Designing a minibinder against a thioredoxin domain-containing protein

The site on this thioredoxin domain-containing protein from Pseudomonadota posed a problem of mixed chemistry. Aromatic and proline rings lay among acidic side chains and exposed backbone groups, so a binder had to cover nonpolar surface while accommodating the polar groups beside it.

Target sequence: MQVTPLSEFDFHPRLANNHGVSLVLFSAPGCGSCRVWLRLLEAFSSPLLQHCHVVDVQTATAVAREYDVFHLPSLFLFVNGKFHAPLHAEATPALLADAIREALAQPAHEEP

Starting binder sequence: PYRYLDRLRESGKISEEAYNVLYNVGRIARKEVRRAGLSEEEVLEAAVRLLRERFDLSRMTPAEIFAEMMRAMEEAIRELQ

In silico complex, binder last:
């Protein structure tokens, strides 16, 4: 699916206007596992996921700090513009789809 | 969310671009506002008023608005504590 960037200037308003489930990948250029995730997400498709975004932590430092991003890649789900949960999954389509489904079956976490 | 900011956008007193940057800074700073024991809406309103008194937002870039609003939020927190 299309993976669109979010900057530290438009992160929250862009997510707030998203209808449905959004996945946000925090990434950096020198992160090899981040590139693997980006390639996976570009080829990924699921009826559970309507939006997909990438944030470069080197330029969006305030947002990265806001979400306590200490490790890359970091993945977060938003539902109807609101924080839902962090995702922890291995980089395969099946495991990503399972992680999304499991996270959506639980109540929203408190936003960090 | 931010009722004062919404009113400024709806009345045409700020652009959609400015609204988005101001909204975004308010969300980024939420932890600092909560740690200070203050209302997010009140701090954001105070910061936006400070910013608009000092600057013409229509002549600023998103990055300039972002930087000045970050400073205005810090100042508003100090004034309201």
């Amino acid at each position: 699916m299309q993976v669109t960037p979010l900057s530290e200037f438009d992160f929250h308003p862009r997510l707030a206007n998203n209808h449905g489930v959004s996945l946000v990948l925090f990434s950096a250029p020198g992160c090899g596992s981040c590139r693997v995730w980006l390639r996976l997400l570009e080829a990924f498709s699921s009826p559970l996921l309507q939006h997909c975004h990438v944030v470069d932590v080197q330029t969006a430092t305030a947002v990265a700090r806001e979400y306590d991003v200490f490790h890359l890649p970091s993945l977060f789900l938003f539902v109807n513009g609101k924080f839902h949960a962090p995702l922890h999954a291995e980089a395969t389509p099946a495991l990503l789809a399972d992680a999304i489904r499991e996270a959506l079956a639980q109540p929203a976490h408190e936003e960090p | 969310p931010y009722r004062y900011l919404d009113r400024l956008r709806e009345s045409g007193k700020i652009s959609e671009e400015a609204y988005n940057v101001l909204y975004n800074v308010g969300r980024i700073a939420r932890k600092e506002v909560r740690r200070a024991g203050l209302s997010e809406e009140e701090v954001l309103e105070a910061a936006v008023r400070l910013l608009r008194e000092r600057f013409d937002l229509s002549r600023m870039t998103p990055a300039e608005i972002f930087a000045e609003m970050m400073r205005a939020m810090e100042e508003a927190i100090r004034e309201l504590q």

Each effect reported here rests on a computed assessment of a predicted complex; neither structures nor outcomes were measured. The 81-residue binder met the target mainly through helix 2, with support from helix 4. Each mutant was made from, and compared with, the best design so far.

Mutant 1. Arg27→Leu replaced a helix 2 residue of the binder that lay against target His12 and formed a salt bridge with target Glu111. The change was predicted to impair binding severely, and no reliable complex emerged. Leucine lacks the charge for that bridge, but its short, branched shape may also have fitted poorly against the histidine.

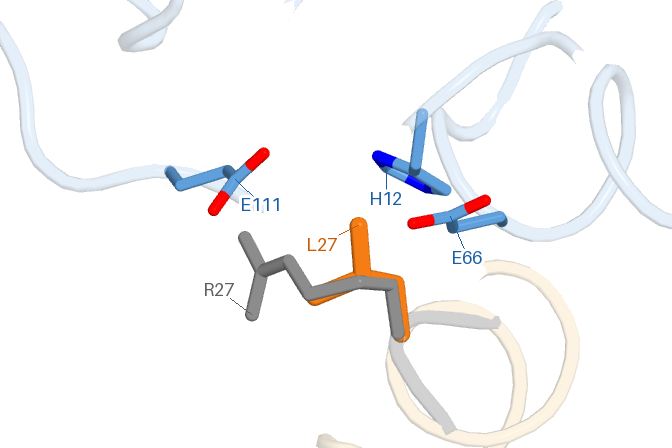
Arg27→Leu, overlaid on the earlier pose near target His12, Glu66 and Glu111, with the old side chain gray, the new one orange and target residues blue. These views use one predicted model apiece and draw its polar contacts as dashes; the discussion ignores those that don't recur across predictions.

Mutant 2. Ser11→Ala removed a hydroxyl from binder helix 1, at a position with no persistent target contact. Predicted binding was essentially unchanged. The alanine also stayed clear of the target, which probably explains the lack of effect. Ser11 was retained.

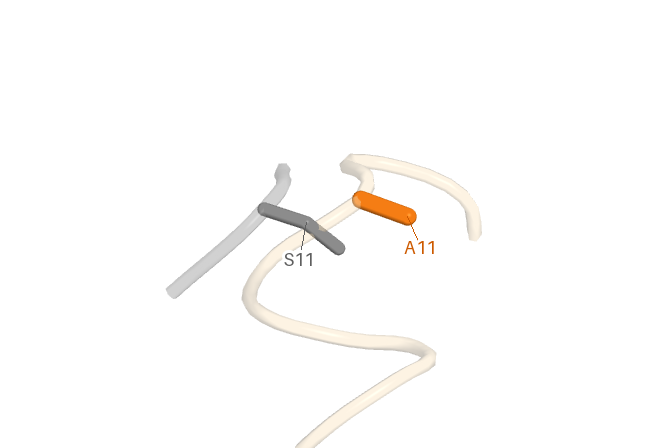
Ser11→Ala, with no target residue near enough to show.

Mutant 3. Tyr23→Lys exchanged the helix 2 aromatic ring that rested on target His12 and Pro13 for a flexible, charged chain. This mutant was predicted to bind far worse and could not be placed on the target with confidence. A lysine probably could not reproduce the broad, flat surface that tyrosine offered to those rings.

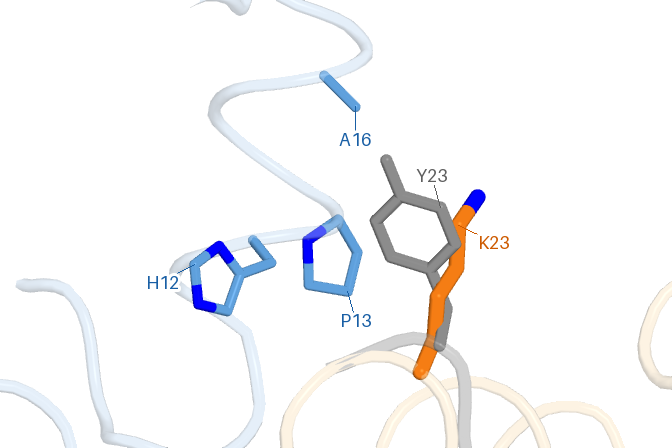
Tyr23→Lys beside target His12, Pro13 and Ala16.

Mutant 4. Tyr23→His put a smaller aromatic ring at the position covering target His12 and Pro13. It was predicted to impair binding greatly, leaving the arrangement of the complex uncertain. Aromatic character alone therefore seemed insufficient, and the larger, less polar ring of tyrosine may have been needed. Tyr23 stayed.

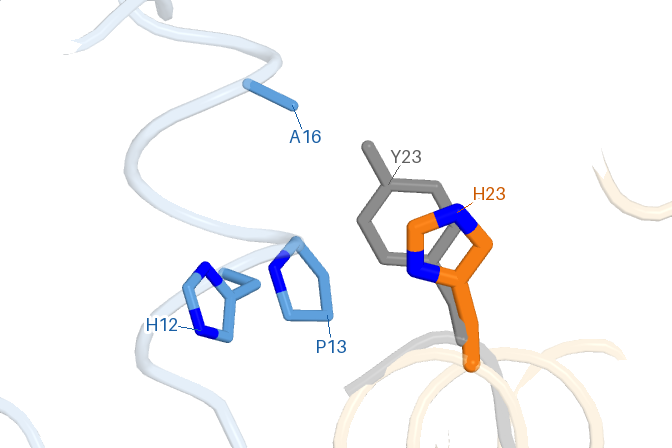
Tyr23→His beside target His12, Pro13 and Ala16.

Mutant 5. Asn24→Asp altered a helix 2 residue that hydrogen-bonded to the backbone of target Glu8 and His12 and lay against Phe9, His12 and Pro13. The mutant was predicted to bind much worse, and no dependable binding mode was found. Aspartate matches asparagine in size but cannot donate a hydrogen bond from its side chain. Its negative charge was probably also unwelcome near backbone carbonyls and the target's Glu8 and Asp10.

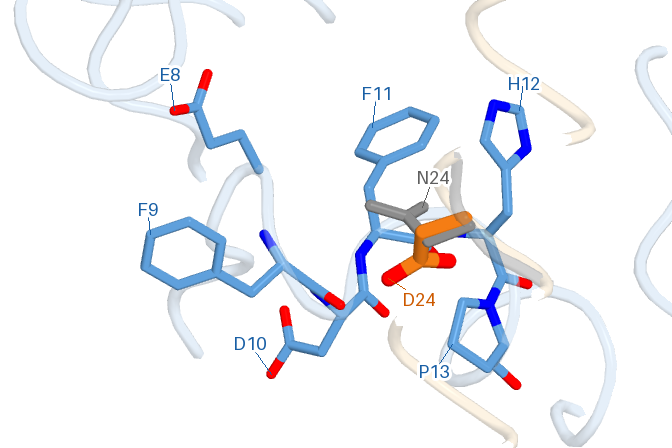
Asn24→Asp, overlaid on the earlier pose beside target residues Glu8 through Pro13.

Mutant 6. Lys31→Tyr replaced a helix 2 lysine that hydrogen-bonded to the backbone of target Glu66 and touched Pro112. A large loss of binding was predicted, with no well-defined complex. A rigid ring may have been a poor substitute for a flexible amine able to reach backbone oxygens in this acidic region.

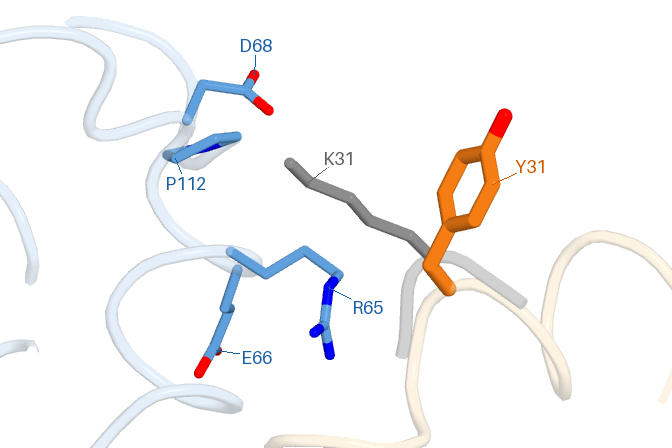
Lys31→Tyr near target Arg65, Glu66, Asp68 and Pro112.

Mutant 7. Arg27→Met placed an uncharged, unbranched chain where arginine had met target His12 and Glu111. This change was predicted to improve binding, and the mutant became the best design so far. Methionine kept the contact with His12 but gave up the salt bridge. Nearby, binder Arg30 lost its packing against target Glu66 and Glu111 and its hydrogen bond to the Pro112 backbone, while keeping its salt bridges. These losses did not explain the gain, but they indicated that position 27 did not require a charge. A long, pliable chain may have fitted against His12 in a way that leucine could not.

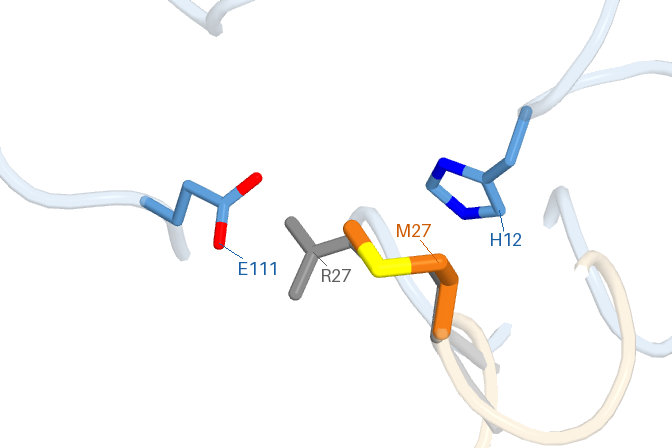
Arg27→Met beside target His12 and Glu111.

Mutant 8. Lys31→Leu removed an amine that, in the Met27 design, hydrogen-bonded to the backbone of target Pro112. The mutant was predicted to bind far worse, and its position on the target was unresolved. Leucine's side chain cannot form such a bond. Together with the tyrosine result, this suggested a need for a long, positively charged donor at position 31.

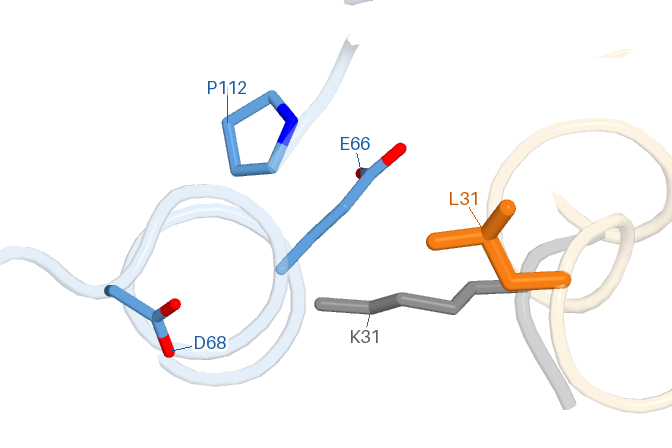
Lys31→Leu near target Glu66, Asp68 and Pro112.

Mutant 9. Arg30→Lys kept the positive charge of the helix 2 residue that formed salt bridges with target Glu66 and Glu111. It was predicted to impair binding and was set aside. The lysine made no lasting contact with the target. Arginine's longer reach and broad guanidinium group probably let it span the glutamates as a single amine could not.

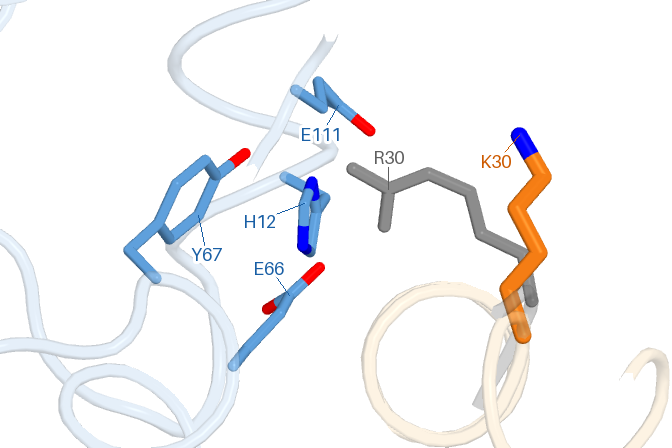
Arg30→Lys near target His12, Glu66, Tyr67 and Glu111.

Mutant 10. Lys13→Glu reversed a charge in a binder loop that had no regular contact with the target. The mutant was predicted to bind about as well as the best design so far. Glutamate made no contact either, so the charge here seemed to matter little. The change was not kept.

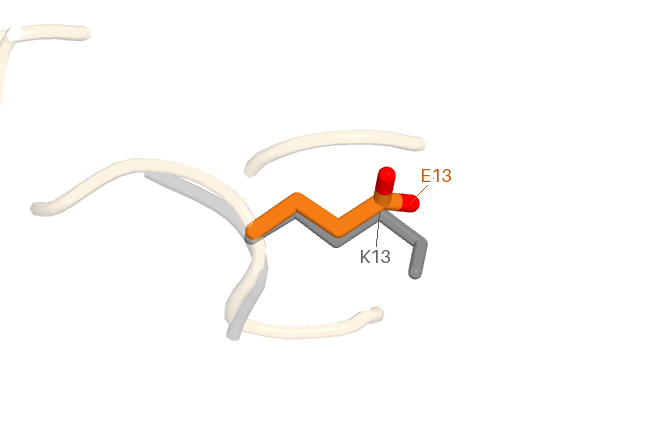
Lys13→Glu, with no target residue within drawing range.

Mutant 11. Asn24→Arg introduced a long, basic side chain where asparagine bonded to the backbone of target Glu8 and His12 and nestled among Phe9, Asp10, His12 and Pro13. Binding was predicted to be severely impaired, and no credible complex was obtained. Although arginine can donate hydrogen bonds and complement acidic neighbors, it was probably too large for a position so close to the target backbone.

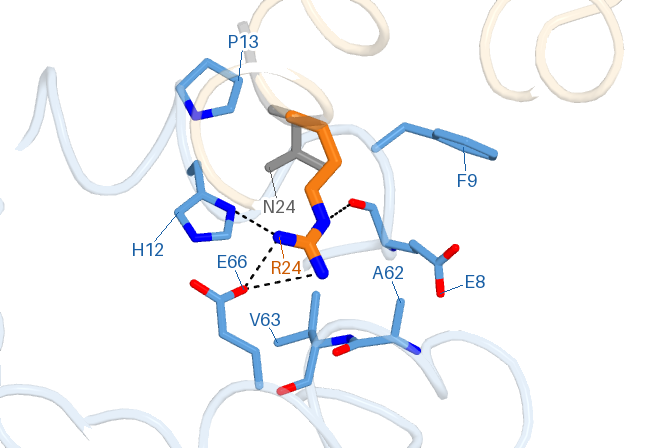
Asn24→Arg among target Glu8, Phe9, His12, Pro13, Ala62, Val63 and Glu66.

Mutant 12. Arg34→Gln neutralized a residue farther along binder helix 2 that did not consistently touch the target. The change was predicted to leave binding about the same. Glutamine likewise found no partner, although binder Lys31 gained a contact with target Glu111. Position 34 appeared to lie outside the working interface, and the arginine was retained.

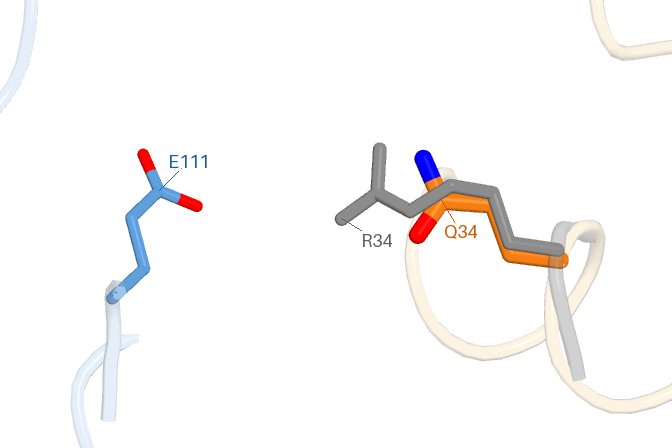
Arg34→Gln near target Glu111.

Mutant 13. Asn24→Phe set a large nonpolar ring in place of the amide that bonded to the backbone of target Glu8 and His12. This mutant was predicted to bind much worse, with no trustworthy placement on the target. Despite the nearby rings of target Phe9 and His12, phenylalanine probably crowded the site, and it offered the backbone no side-chain hydrogen bond.

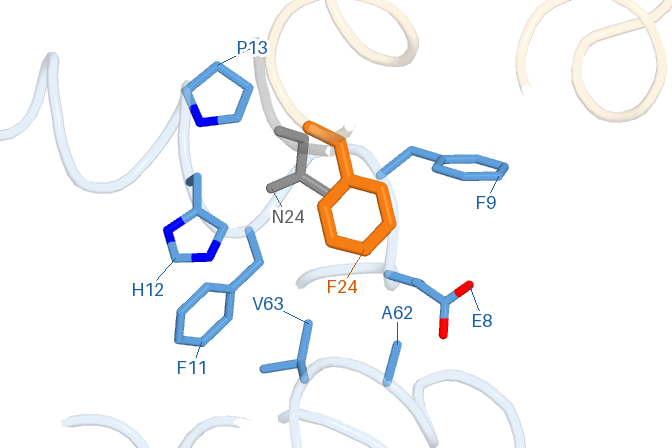
Asn24→Phe among target Glu8, Phe9, Phe11, His12, Pro13, Ala62 and Val63.

Mutant 14. Arg30→Glu reversed the charge of the binder residue paired with target Glu66 and Glu111. The change was predicted to impair binding heavily, and the partners had no well-supported arrangement. A carboxylate facing those glutamates would be expected to turn attraction into repulsion.

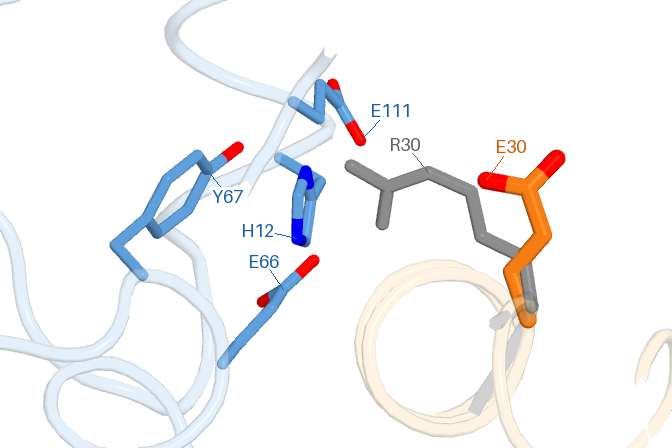
Arg30→Glu near target His12, Glu66, Tyr67 and Glu111.

Mutant 15. Met27→Lys returned a positive charge to the position where methionine lay against target His12. The mutant was predicted to bind worse, so Met27 remained. Lysine still touched His12 but formed no salt bridge with Glu111. Binder Arg30 regained its packing on target Glu66 and Glu111, and binder Lys31 gained a salt bridge with target Asp68, so added contacts did not ensure a better prediction. An unbranched chain seemed to fit at position 27, but burying an amine beside the histidine may have been costly.

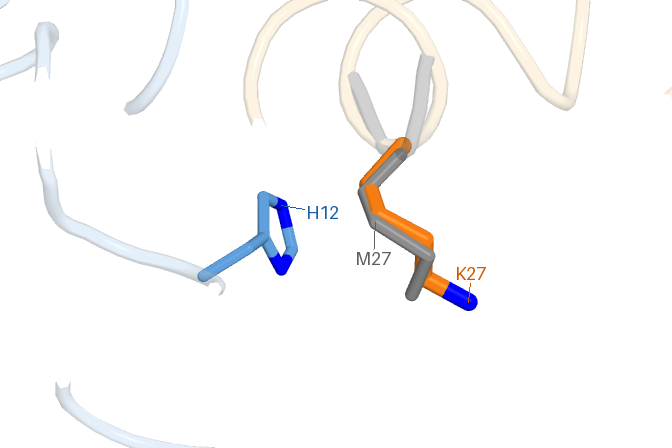
Met27→Lys beside target His12.

Mutant 16. Arg30→Leu substituted a shorter, nonpolar side chain for the arginine bridging target Glu66 and Glu111. A steep decline in binding was predicted. Leucine had no stable contact with the target. The series at position 30 was consistent with a need for both charge and reach: lysine, which kept the charge, was less damaging than leucine or glutamate, but none matched arginine.

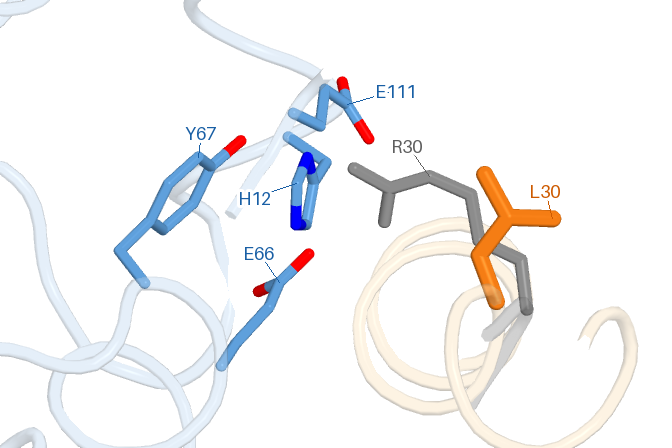
Arg30→Leu near target His12, Glu66, Tyr67 and Glu111.

Mutant 17. Ala46→Glu added a negative charge to binder helix 3, at a position with no sustained target contact. The mutant was predicted to bind better and, carrying both Met27 and Glu46, became the best design so far. The glutamate did not engage the target, but binder Asn24 gained a hydrogen bond to the backbone of target Phe11. The effect was presumably indirect, perhaps a small adjustment of the binder's helices; the contacts did not establish a cause.

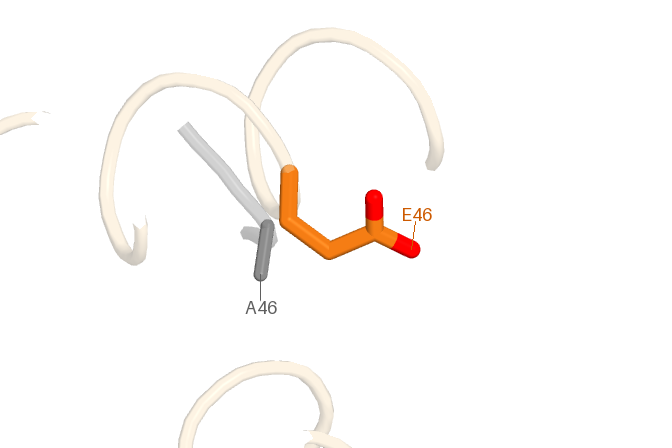
Ala46→Glu, with no target residue close enough to appear.

Mutant 18. Asn24→Ser shortened the residue that now hydrogen-bonded to the backbone of target Glu8, Phe11 and His12 and touched Phe9, His12 and Pro13. This change was predicted to improve binding and was kept. Serine replaced that network with a hydrogen bond to the backbone of Phe9 and continued to pack against that residue. A small, neutral donor may have let helix 2 settle more comfortably, consistent with the poor predictions for charged aspartate and bulky arginine and phenylalanine.

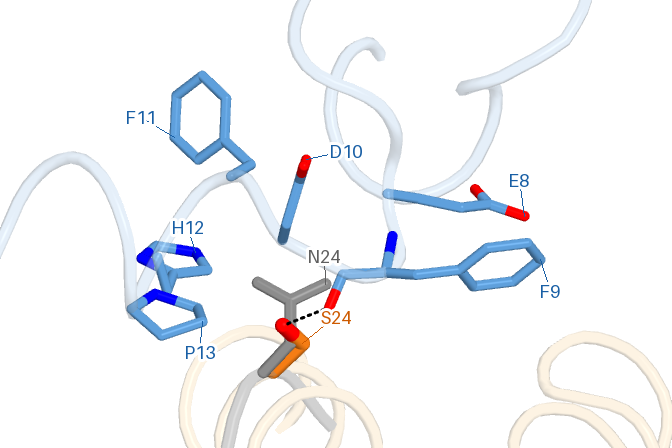
Asn24→Ser beside target residues Glu8 through Pro13.

The best design overall combined Arg27→Met, Ala46→Glu and Asn24→Ser. It was predicted to bind far better than the starting design, with a confidently modelled interface.

Final binder sequence: PYRYLDRLRESGKISEEAYNVLYSVGMIARKEVRRAGLSEEEVLEEAVRLLRERFDLSRMTPAEIFAEMMRAMEEAIRELQ

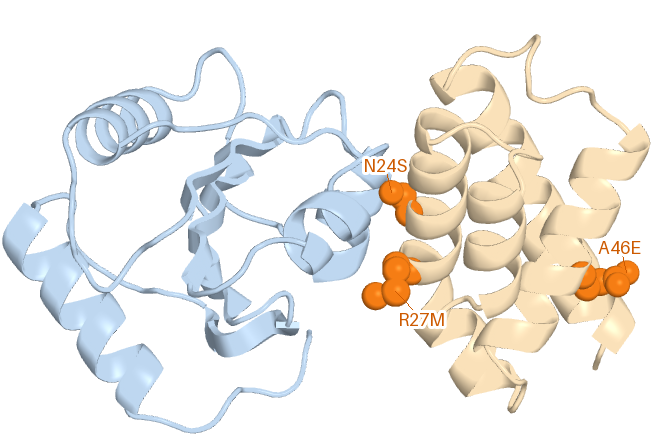
The final complex, with the target pale blue, the binder pale orange and the side chains that differ from the start as orange spheres.

For this target, the predictions favored a helix that covered the Phe9, His12 and Pro13 patch with neutral side chains and presented basic ones toward Glu66, Glu111 and Pro112. On the neutral side, binder position 23 favored tyrosine's broad ring over His12 and Pro13. Position 24 favored a small, uncharged hydrogen-bond donor against the target backbone, with serine ahead of asparagine. Position 27 favored flexible, nonpolar methionine against His12. Binder residues that were never varied completed this surface: Asn20 on Pro13, Ile28 on Ala62, and Val21, Pro62 and Phe66 around Phe9.

On the basic side, the predictions favored arginine at binder position 30, bridging target Glu66 and Glu111, and lysine at 31, reaching the target backbone. Away from the interface, the changes tried at positions 11, 13 and 34 made little difference, while glutamate at 46 helped for reasons that remained unclear. The predictions argued against lysine or histidine at 23, bulk or charge at 24, leucine or lysine at 27, and loss of the positive charge at 30 or 31; at 30, even lysine fell short of arginine.